Side-chain changes in a nanobody against a DUF488 domain-containing protein

An arginine on one of the target's helices stands out at this site, ringed by residues from the nanobody's framework and CDR3. The target is a DUF488 domain-containing protein from the Terrabacteria group. Nothing here is measured: structures and binding outcomes alike are computational predictions.

Target sequence: MDHIKIKRVYEPPEDTDGKRILVDRLWPRGISKKRAALDSWAKEIAPSPDLRKWFGHEAKKLNDFGKAYRGELTRNPDAMAWASKIADWLKQGDVTLLYAAKNPQVNHALILKDWLEQKILKIEI

Starting nanobody: QVQLQESGGGLVQAGGSLRLSCAASGSIESFDGAGWYRQAPGKQREFVAISVGKIKLAAGSVKGRFTISRDNAKNTVYLQMNSLEPEDTAVYYCNVANEDDAYWGQGTQVTVSA

Predicted starting complex, target first:
Amino acid sequence: MDHIKIKRVYEPPEDTDGKRILVDRLWPRGISKKRAALDSWAKEIAPSPDLRKWFGHEAKKLNDFGKAYRGELTRNPDAMAWASKIADWLKQGDVTLLYAAKNPQVNHALILKDWLEQKILKIEI
Amino acid sequence: QVQLQESGGGLVQAGGSLRLSCAASGSIESFDGAGWYRQAPGKQREFVAISVGKIKLAAGSVKGRFTISRDNAKNTVYLQMNSLEPEDTAVYYCNVANEDDAYWGQGTQVTVSA
Repeated sequence: MDHIKIKRVYEPPEDTDGKRILVDRLWPRGISKKRAALDSWAKEIAPSPDLRKWFGHEAKKLNDFGKAYRGELTRNPDAMAWASKIADWLKQGDVTLLYAAKNPQVNHALILKDWLEQKILKIEI
Repeated sequence: QVQLQESGGGLVQAGGSLRLSCAASGSIESFDGAGWYRQAPGKQREFVAISVGKIKLAAGSVKGRFTISRDNAKNTVYLQMNSLEPEDTAVYYCNVANEDDAYWGQGTQVTVSA
């Protein structure tokens, strides 16, 4: 019933978004904090700057990027802390991860969503 | 469960070279990533280099001087450090990781004197 979703930060906020979490390291261009309507900004779980530069949002790099980014999340204690917090929020409704990248099929939020879902299943045991 | 042990650290003068080795107690082939991190006194642990699939990345401060490699057949991860500077003084830790698990070595001290 309750789900982790991903959505571009530039799309209008909706009541069905639930908790709105920005998962980019840098603030998205052209949007105010009021218009973004965030509940949280989880910049510490965005990809590292060096990995983001290497990735460049190139579709052909997505598989290798995904392996590297999952490794970063696994090594990052803040990522487990966020997984626990998101697990608690999911008891009360949906959680929407917000990102700025233009391509909805080639971005880090896809990888992060999958990683969180797997970790949250293990926490709820 | 994999245990990692670093070696090859020590005292070296500025401009010198060291090669760090990280021996694993078992196969590391199932880990997508291998990496090196370092921690200087009073500072947070920082990224040095990582190897994941076709990716090899090094931190800007060591780019061109440090090279990561791994040999899955020997269950070993390496860091070649050239043109060492006093600012490279730190405890160096190796790491292997996949989406589920990350294992860290105990660390090896590298000290670079002026």

Numbering runs sequentially along each chain, without an antibody scheme. The arginine is target R75, and binder Y37, N95, A97, A102 and W104 lie against it. All changes are made in the binder.

Trial 1 makes G33S in CDR1, V52A in CDR2 and E99T in CDR3. G33 has no stable contact, and V52 rests on target K67 and A68. E99 pairs with target R70 and hydrogen-bonds to T74, W115, Q118 and K119, but lies near the target's acidic D114. The predicted effect on binding is favorable, and all three changes carry forward. S33 hydrogen-bonds to target R75, A52 keeps the valine's partners, and T99 lies against target W115 and Q118. Binder D32 takes over the salt bridge to target R70. Relief of charge repulsion may help, though no change is tested alone.

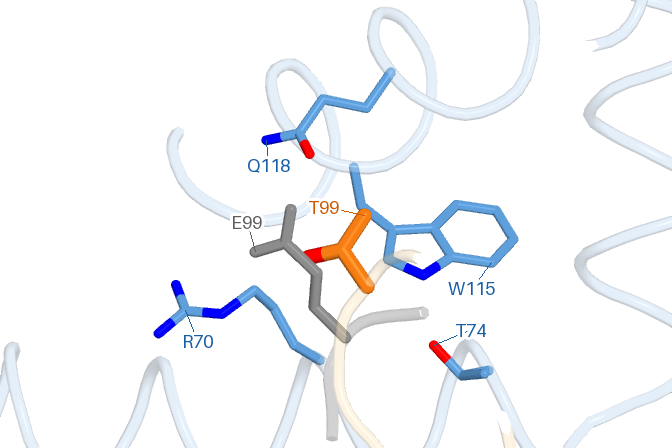
E99T beside target R70, T74, W115 and Q118, with the old side chain gray, the new one orange and target residues blue. In every panel, a dashed line is a polar contact in that particular model; the text counts only contacts that most of the models share.

Trial 2 makes G53R in CDR2 and D100W in CDR3. G53 grazes target D64 and K67, while D100 forms a salt bridge with target K122. This binder is predicted to fall far short of the best design so far. R53 pairs with target D64, but W100 only rests against K122, and binder D32 switches from target R70 to K67. The new pairings apparently do not make up for those lost.

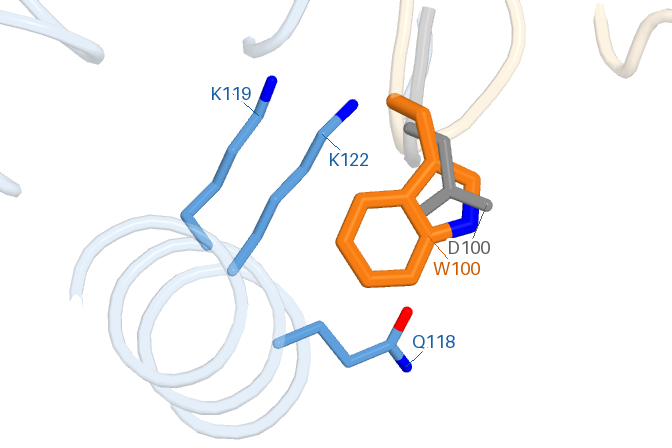
D100W with target Q118, K119 and K122.

Trial 3 makes D32Y in CDR1, where the aspartate touches target K67 and pairs with R70. The computed result is a loss in binding relative to the best design so far. Tyrosine reaches both target residues but cannot form a salt bridge, which suggests that the negative charge matters here.

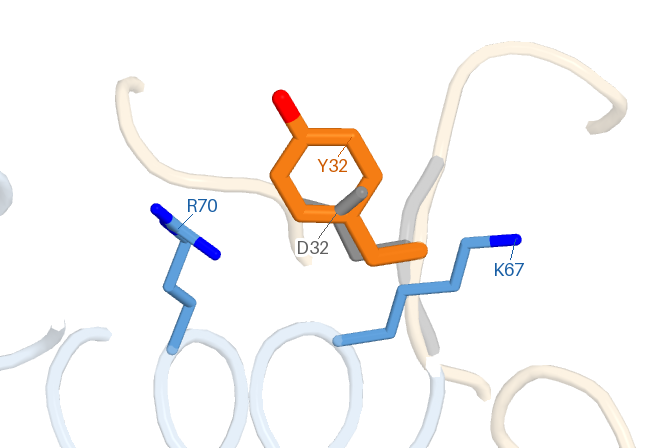
D32Y with target K67 and R70.

Trial 4 makes A97Y in CDR3, where the alanine sits against target R75. The predicted change in binding is a large decrease. The variant has no reliable bound arrangement, so its contacts cannot be read. The ring may be hard to accommodate so close to the target helix.

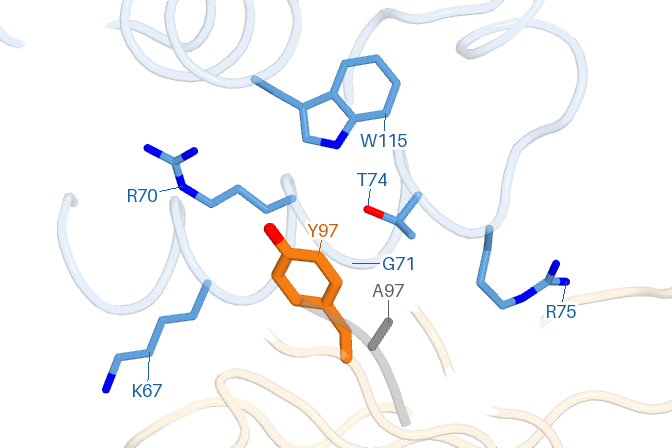
A97Y with target R70, G71, T74 and R75.

Trial 5 makes D32F and S33Y, with N95D in CDR3. D32 pairs with target R70, while S33 and N95 hydrogen-bond to target R75. Against the target, this variant is predicted to perform worse than the best design so far. D95 gains a salt bridge to target R75, and Y33 spreads over G71, E72 and R75, but F32 finds no lasting partner. Losing the acid at position 32 is a plausible cause, as in trial 3.

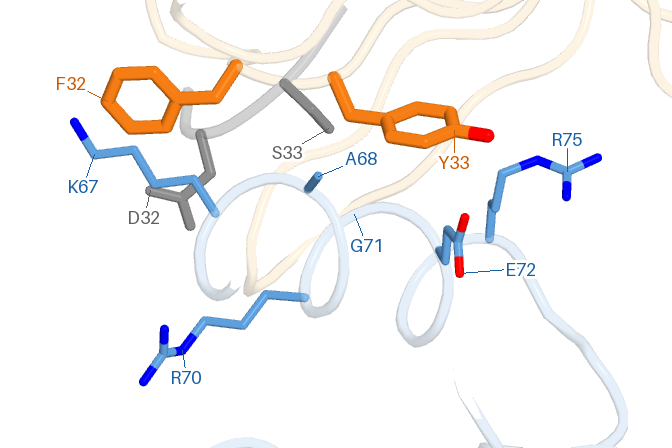
S33Y and D32F with target K67, R70, G71, E72 and R75.

Trial 6 makes A97H, replacing the methyl group that meets target R75. The modelled effect is strongly unfavorable for binding. No dependable placement on the target emerges. Histidine is smaller than tyrosine but much larger than alanine, so crowding is again a reasonable guess.

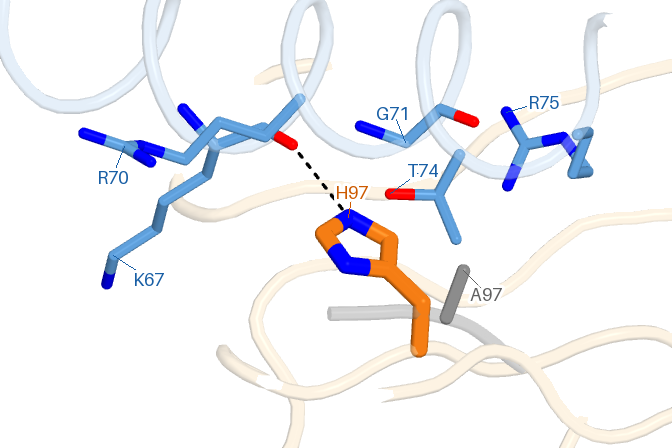
A97H with target G71, T74 and R75.

Trial 7 makes S33D, at the serine that hydrogen-bonds to target R75. The resulting binder is predicted to roughly match the best design so far, and serine stays. A salt bridge to the same arginine replaces the hydrogen bond. The cost of stripping water from a carboxylate may offset the added attraction.

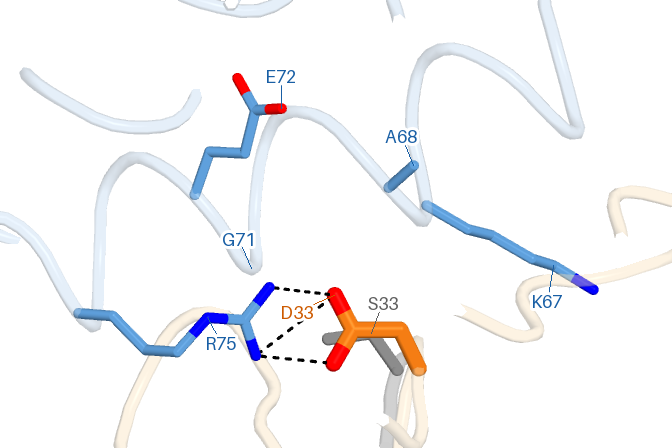
S33D with target G71, E72 and R75.

Trial 8 makes S33T, with N98L and T99R in CDR3. S33 bonds to target R75, N98 has a backbone hydrogen bond with target T74, and T99 lies on target W115 and Q118. For binding, the computed result is a large loss. T33 keeps its hydrogen bond, but L98 disengages and R99 loses target W115 and K119. A poorer fit of CDR3 seems likely, though the changes cannot be separated.

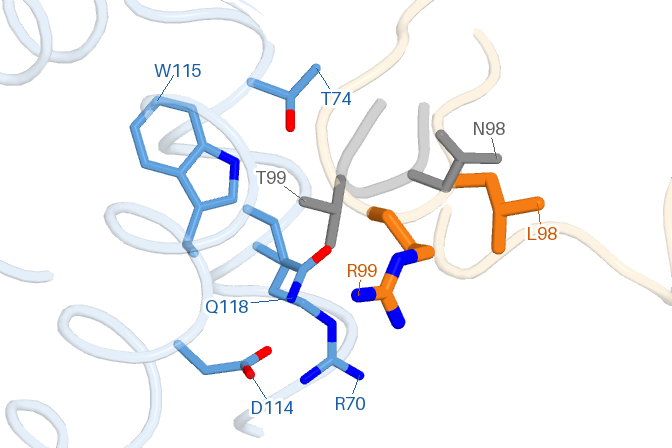
T99R and N98L with target R70, T74, W115 and Q118.

Trial 9 makes D32E, at the aspartate that touches target K67 and pairs with R70. Predicted binding increases, and E32 joins the best design so far. Glutamate has the same partners, so the contacts alone do not explain the gain. Its extra methylene may let the salt bridge form with less strain.

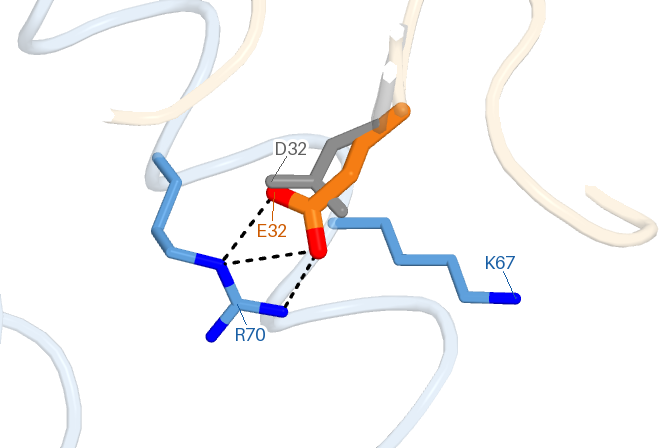
D32E with target K67 and R70.

Trial 10 makes I55L and L57S in CDR2. I55 lies against target W54 and D64, and L57 against target D50 and L51. The variant is expected to bind about on par with the best design so far and is not kept. L55 retains only target W54, and S57 makes no persistent contact. The packing at position 57 seems to contribute little, unless L55 compensates for it.

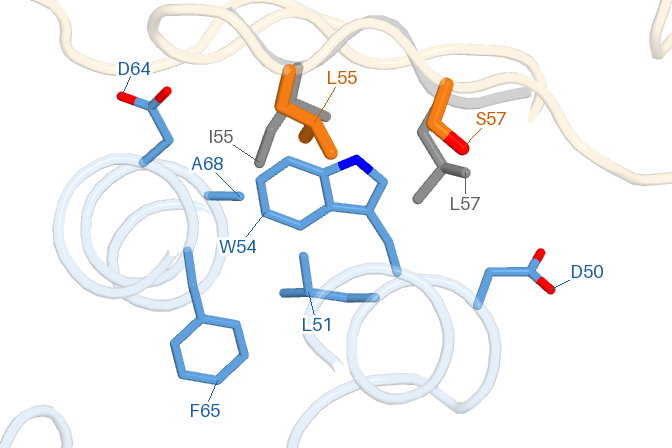
I55L and L57S with target D50, L51, W54 and D64.

Trial 11 makes G35Q in CDR1, together with N95D. G35 only brushes target R75, while N95 hydrogen-bonds to it. The predicted effect is about neutral for binding, and neither change is kept. Q35 now meets the arginine and D95 forms a salt bridge with it, but binder Y37 no longer packs against it. The variant may simply trade one interaction for another.

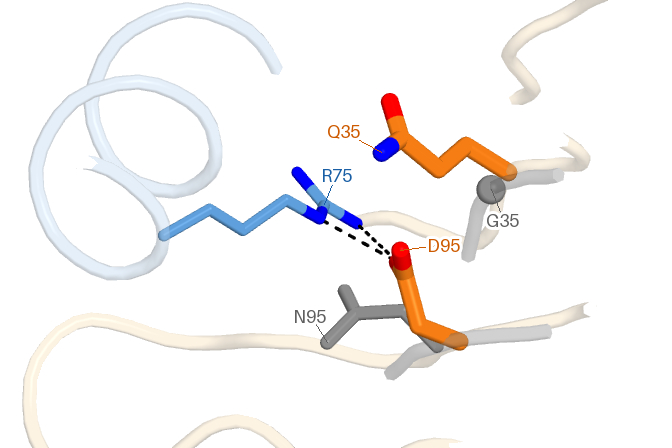
N95D and G35Q with target R75.

Trial 12 makes A52E, with N98S and D101Y in CDR3. A52 sits on target K67 and A68, N98 has its backbone bond with target T74, and D101 skims that threonine. This binder is predicted to underperform the best design so far by a wide margin. Its position on the target is too uncertain to assign contacts. Glutamate may not fit the alanine's space, but the other changes could also be responsible.

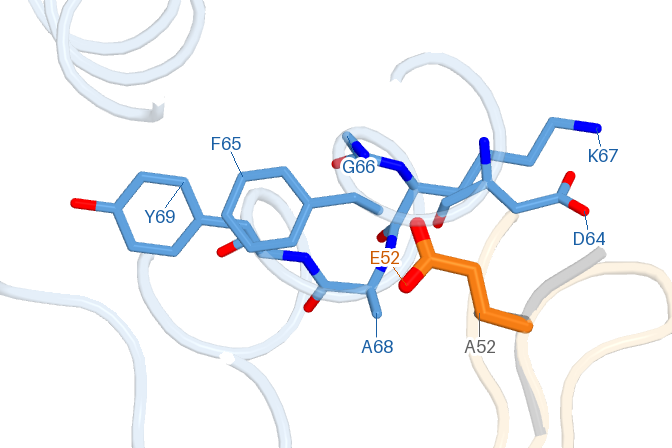
A52E, laid onto the earlier design's pose, with target D64, K67 and A68.

Trial 13 makes L57F and N98F. L57 touches target D50 and L51, and N98 shares a backbone bond with target T74. The modelled result is a large loss in binding. F57 keeps the leucine's partners, but F98 comes away from the target, and binder T99 loses its packing on target W115 and Q118. As in trial 8, a bulky hydrophobic residue at position 98 may unsettle the loop.

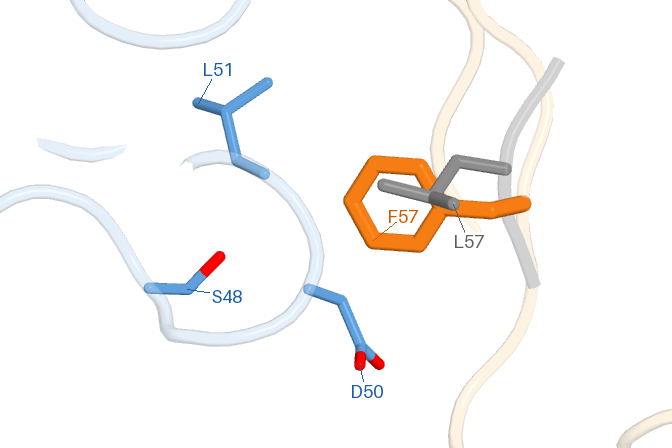
L57F with target S48, D50 and L51.

Trial 14 makes E32M and A34D in CDR1, along with D100Y. E32 and D100 pair with target R70 and K122 respectively, and A34 scarcely reaches target R75. The computed change in binding is a decrease. D34 adds a backbone hydrogen bond with target R75, and Y100 bonds to target Q118. M32 and Y100 still touch the old partners, but the salt bridges are gone, which probably outweighs the additions.

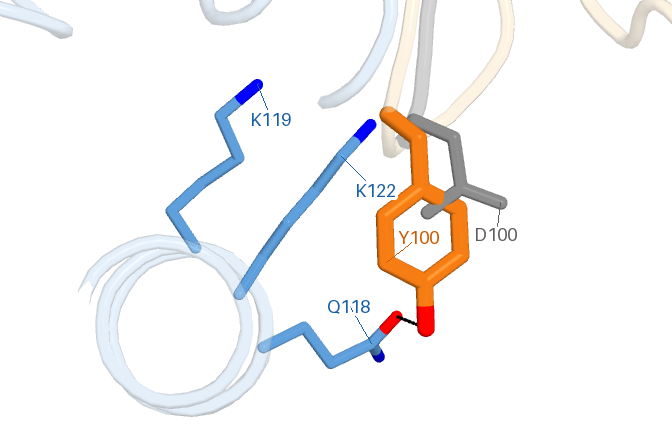
D100Y with target Q118, K119 and K122.

Trial 15 makes E32Y and A97L. E32 contacts target K67 and R70, and A97 contacts target R75. Against the target, the variant is predicted to do far worse than the best design so far. There is no trustworthy complex to inspect. Earlier trials suggest that both the missing acid and the bulk at position 97 could contribute.

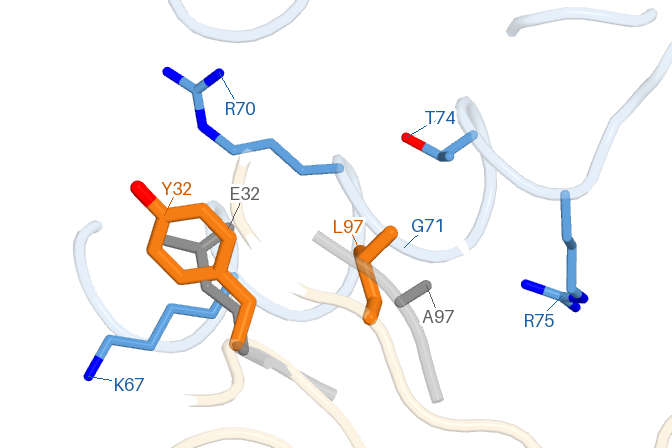
A97L and E32Y with target K67, R70, G71 and R75.

Trial 16 makes G35D and I55M. G35 hardly touches target R75, and I55 rests on target W54 and D64. The predicted effect is favorable for binding, and both changes carry forward. D35 forms a salt bridge with target R75, while M55 lies on target L51 and W54 and has a backbone bond with D64. Binder S33 loses its bond to the arginine, and binder A97 now meets target G71 instead. The gain could come from the new charge pair, the flexible methionine or both.

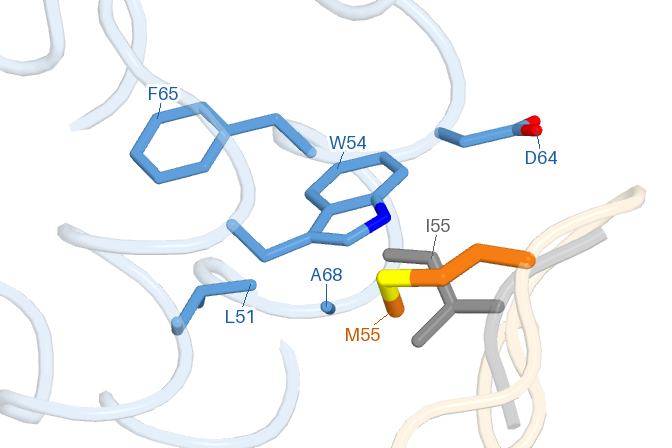
I55M with target L51, W54 and D64.

Trial 17 makes K54I in CDR2, with A97Y and T99H. Binder K54 has a backbone bond with target D64, and A97 sits on target G71. T99 engages target T74, W115, Q118 and K119. This binder is expected to underperform the best design so far. I54 preserves the backbone bond, and Y97 finds a place along target R70, G71 and T74. However, H99 makes only glancing contact and binder N98 loses its backbone bond, so the ring may fit at the expense of the neighboring loop.

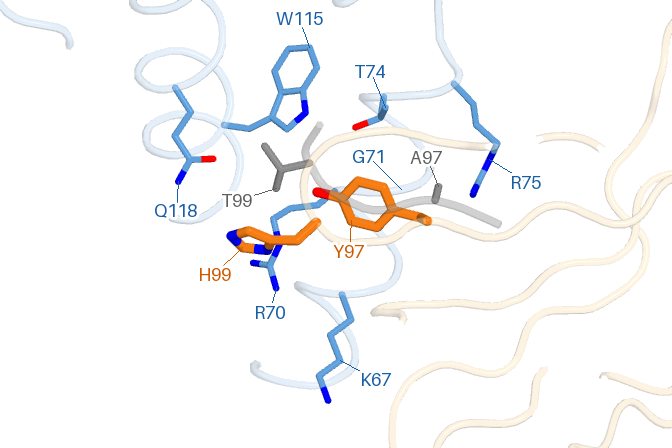
A97Y and T99H with target R70, G71, T74, W115 and Q118.

Trial 18 makes N95K, at the asparagine that touches and hydrogen-bonds to target R75. The computed result is a large loss in binding relative to the best design so far. Lysine still lies against the arginine, but the hydrogen bond is gone and like charges are now close together. Repulsion is the likely reason, consistent with the tolerance of aspartate here in trial 11.

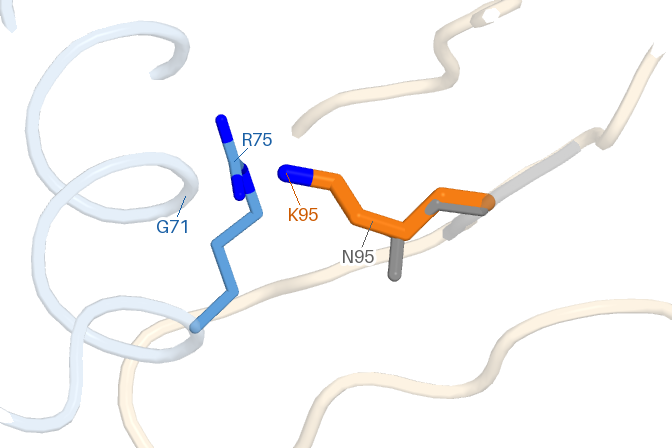
N95K with target G71 and R75.

Trial 19 makes A52K, G53Y and D101T. A52 rests on target K67 and A68, G53 brushes target D64 and K67, and D101 grazes target T74. Predicted binding decreases sharply. No convincing bound arrangement appears, so contacts offer no explanation. Together with trials 2 and 12, this hints that positions 52 and 53 take large side chains poorly, although neither is ever changed alone.

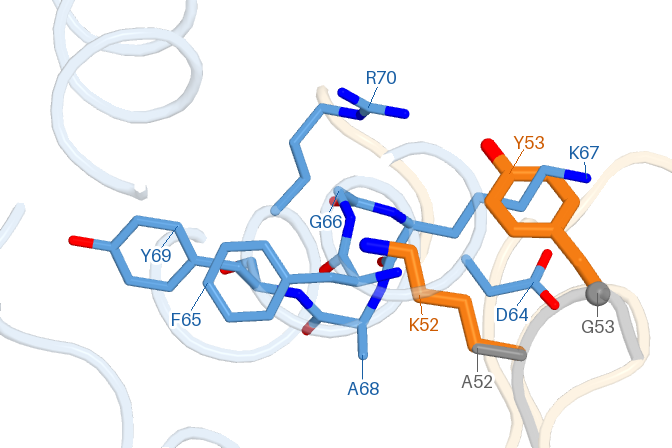
A52K and G53Y, laid onto the earlier design's pose, with target D64, K67 and A68.

The best design overall comes from trial 16 and carries D32E, G33S, G35D, V52A, I55M and E99T. It is predicted to bind far better than the starting nanobody, and its interface is modelled with confidence.

Final nanobody: QVQLQESGGGLVQAGGSLRLSCAASGSIESFESADWYRQAPGKQREFVAISAGKMKLAAGSVKGRFTISRDNAKNTVYLQMNSLEPEDTAVYYCNVANTDDAYWGQGTQVTVSA

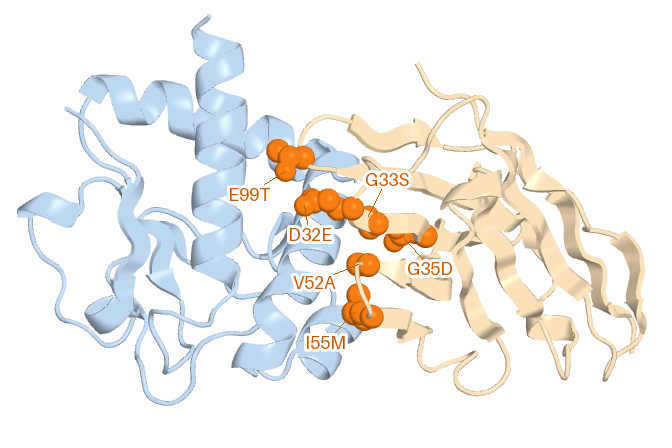
The final complex, with the target pale blue, the binder pale orange and side chains that differ from the start as orange spheres.

The predictions favor a binder that meets this target's basic residues with well-placed acids: E32 for target R70, D35 for target R75 and D100 for target K122. The evidence is cleanest at position 32, where glutamate beats aspartate and aspartate beats tyrosine. Target R75 is also held by hydrogen bonds from binder Y37 and N95 and by packing from A102 and W104. Not every acid near it helps, since salt bridges from positions 33 and 95 bring no net predicted gain in the variants tried.

Elsewhere, the favored design has methionine at position 55 against target L51 and W54, while position 57 appears more forgiving. Binder N98 and T99 hold CDR3 to target T74 through backbone bonds, with the compact threonine also lying on target W115 and Q118. Small residues are favored at position 97 and, less certainly, at 52 and 53. The predictions argue against a positive charge at 95, against removing the acids at 32 and 100, and against bulky replacements at 97 to 99, though the evidence for 98 to 100 comes only from combined changes.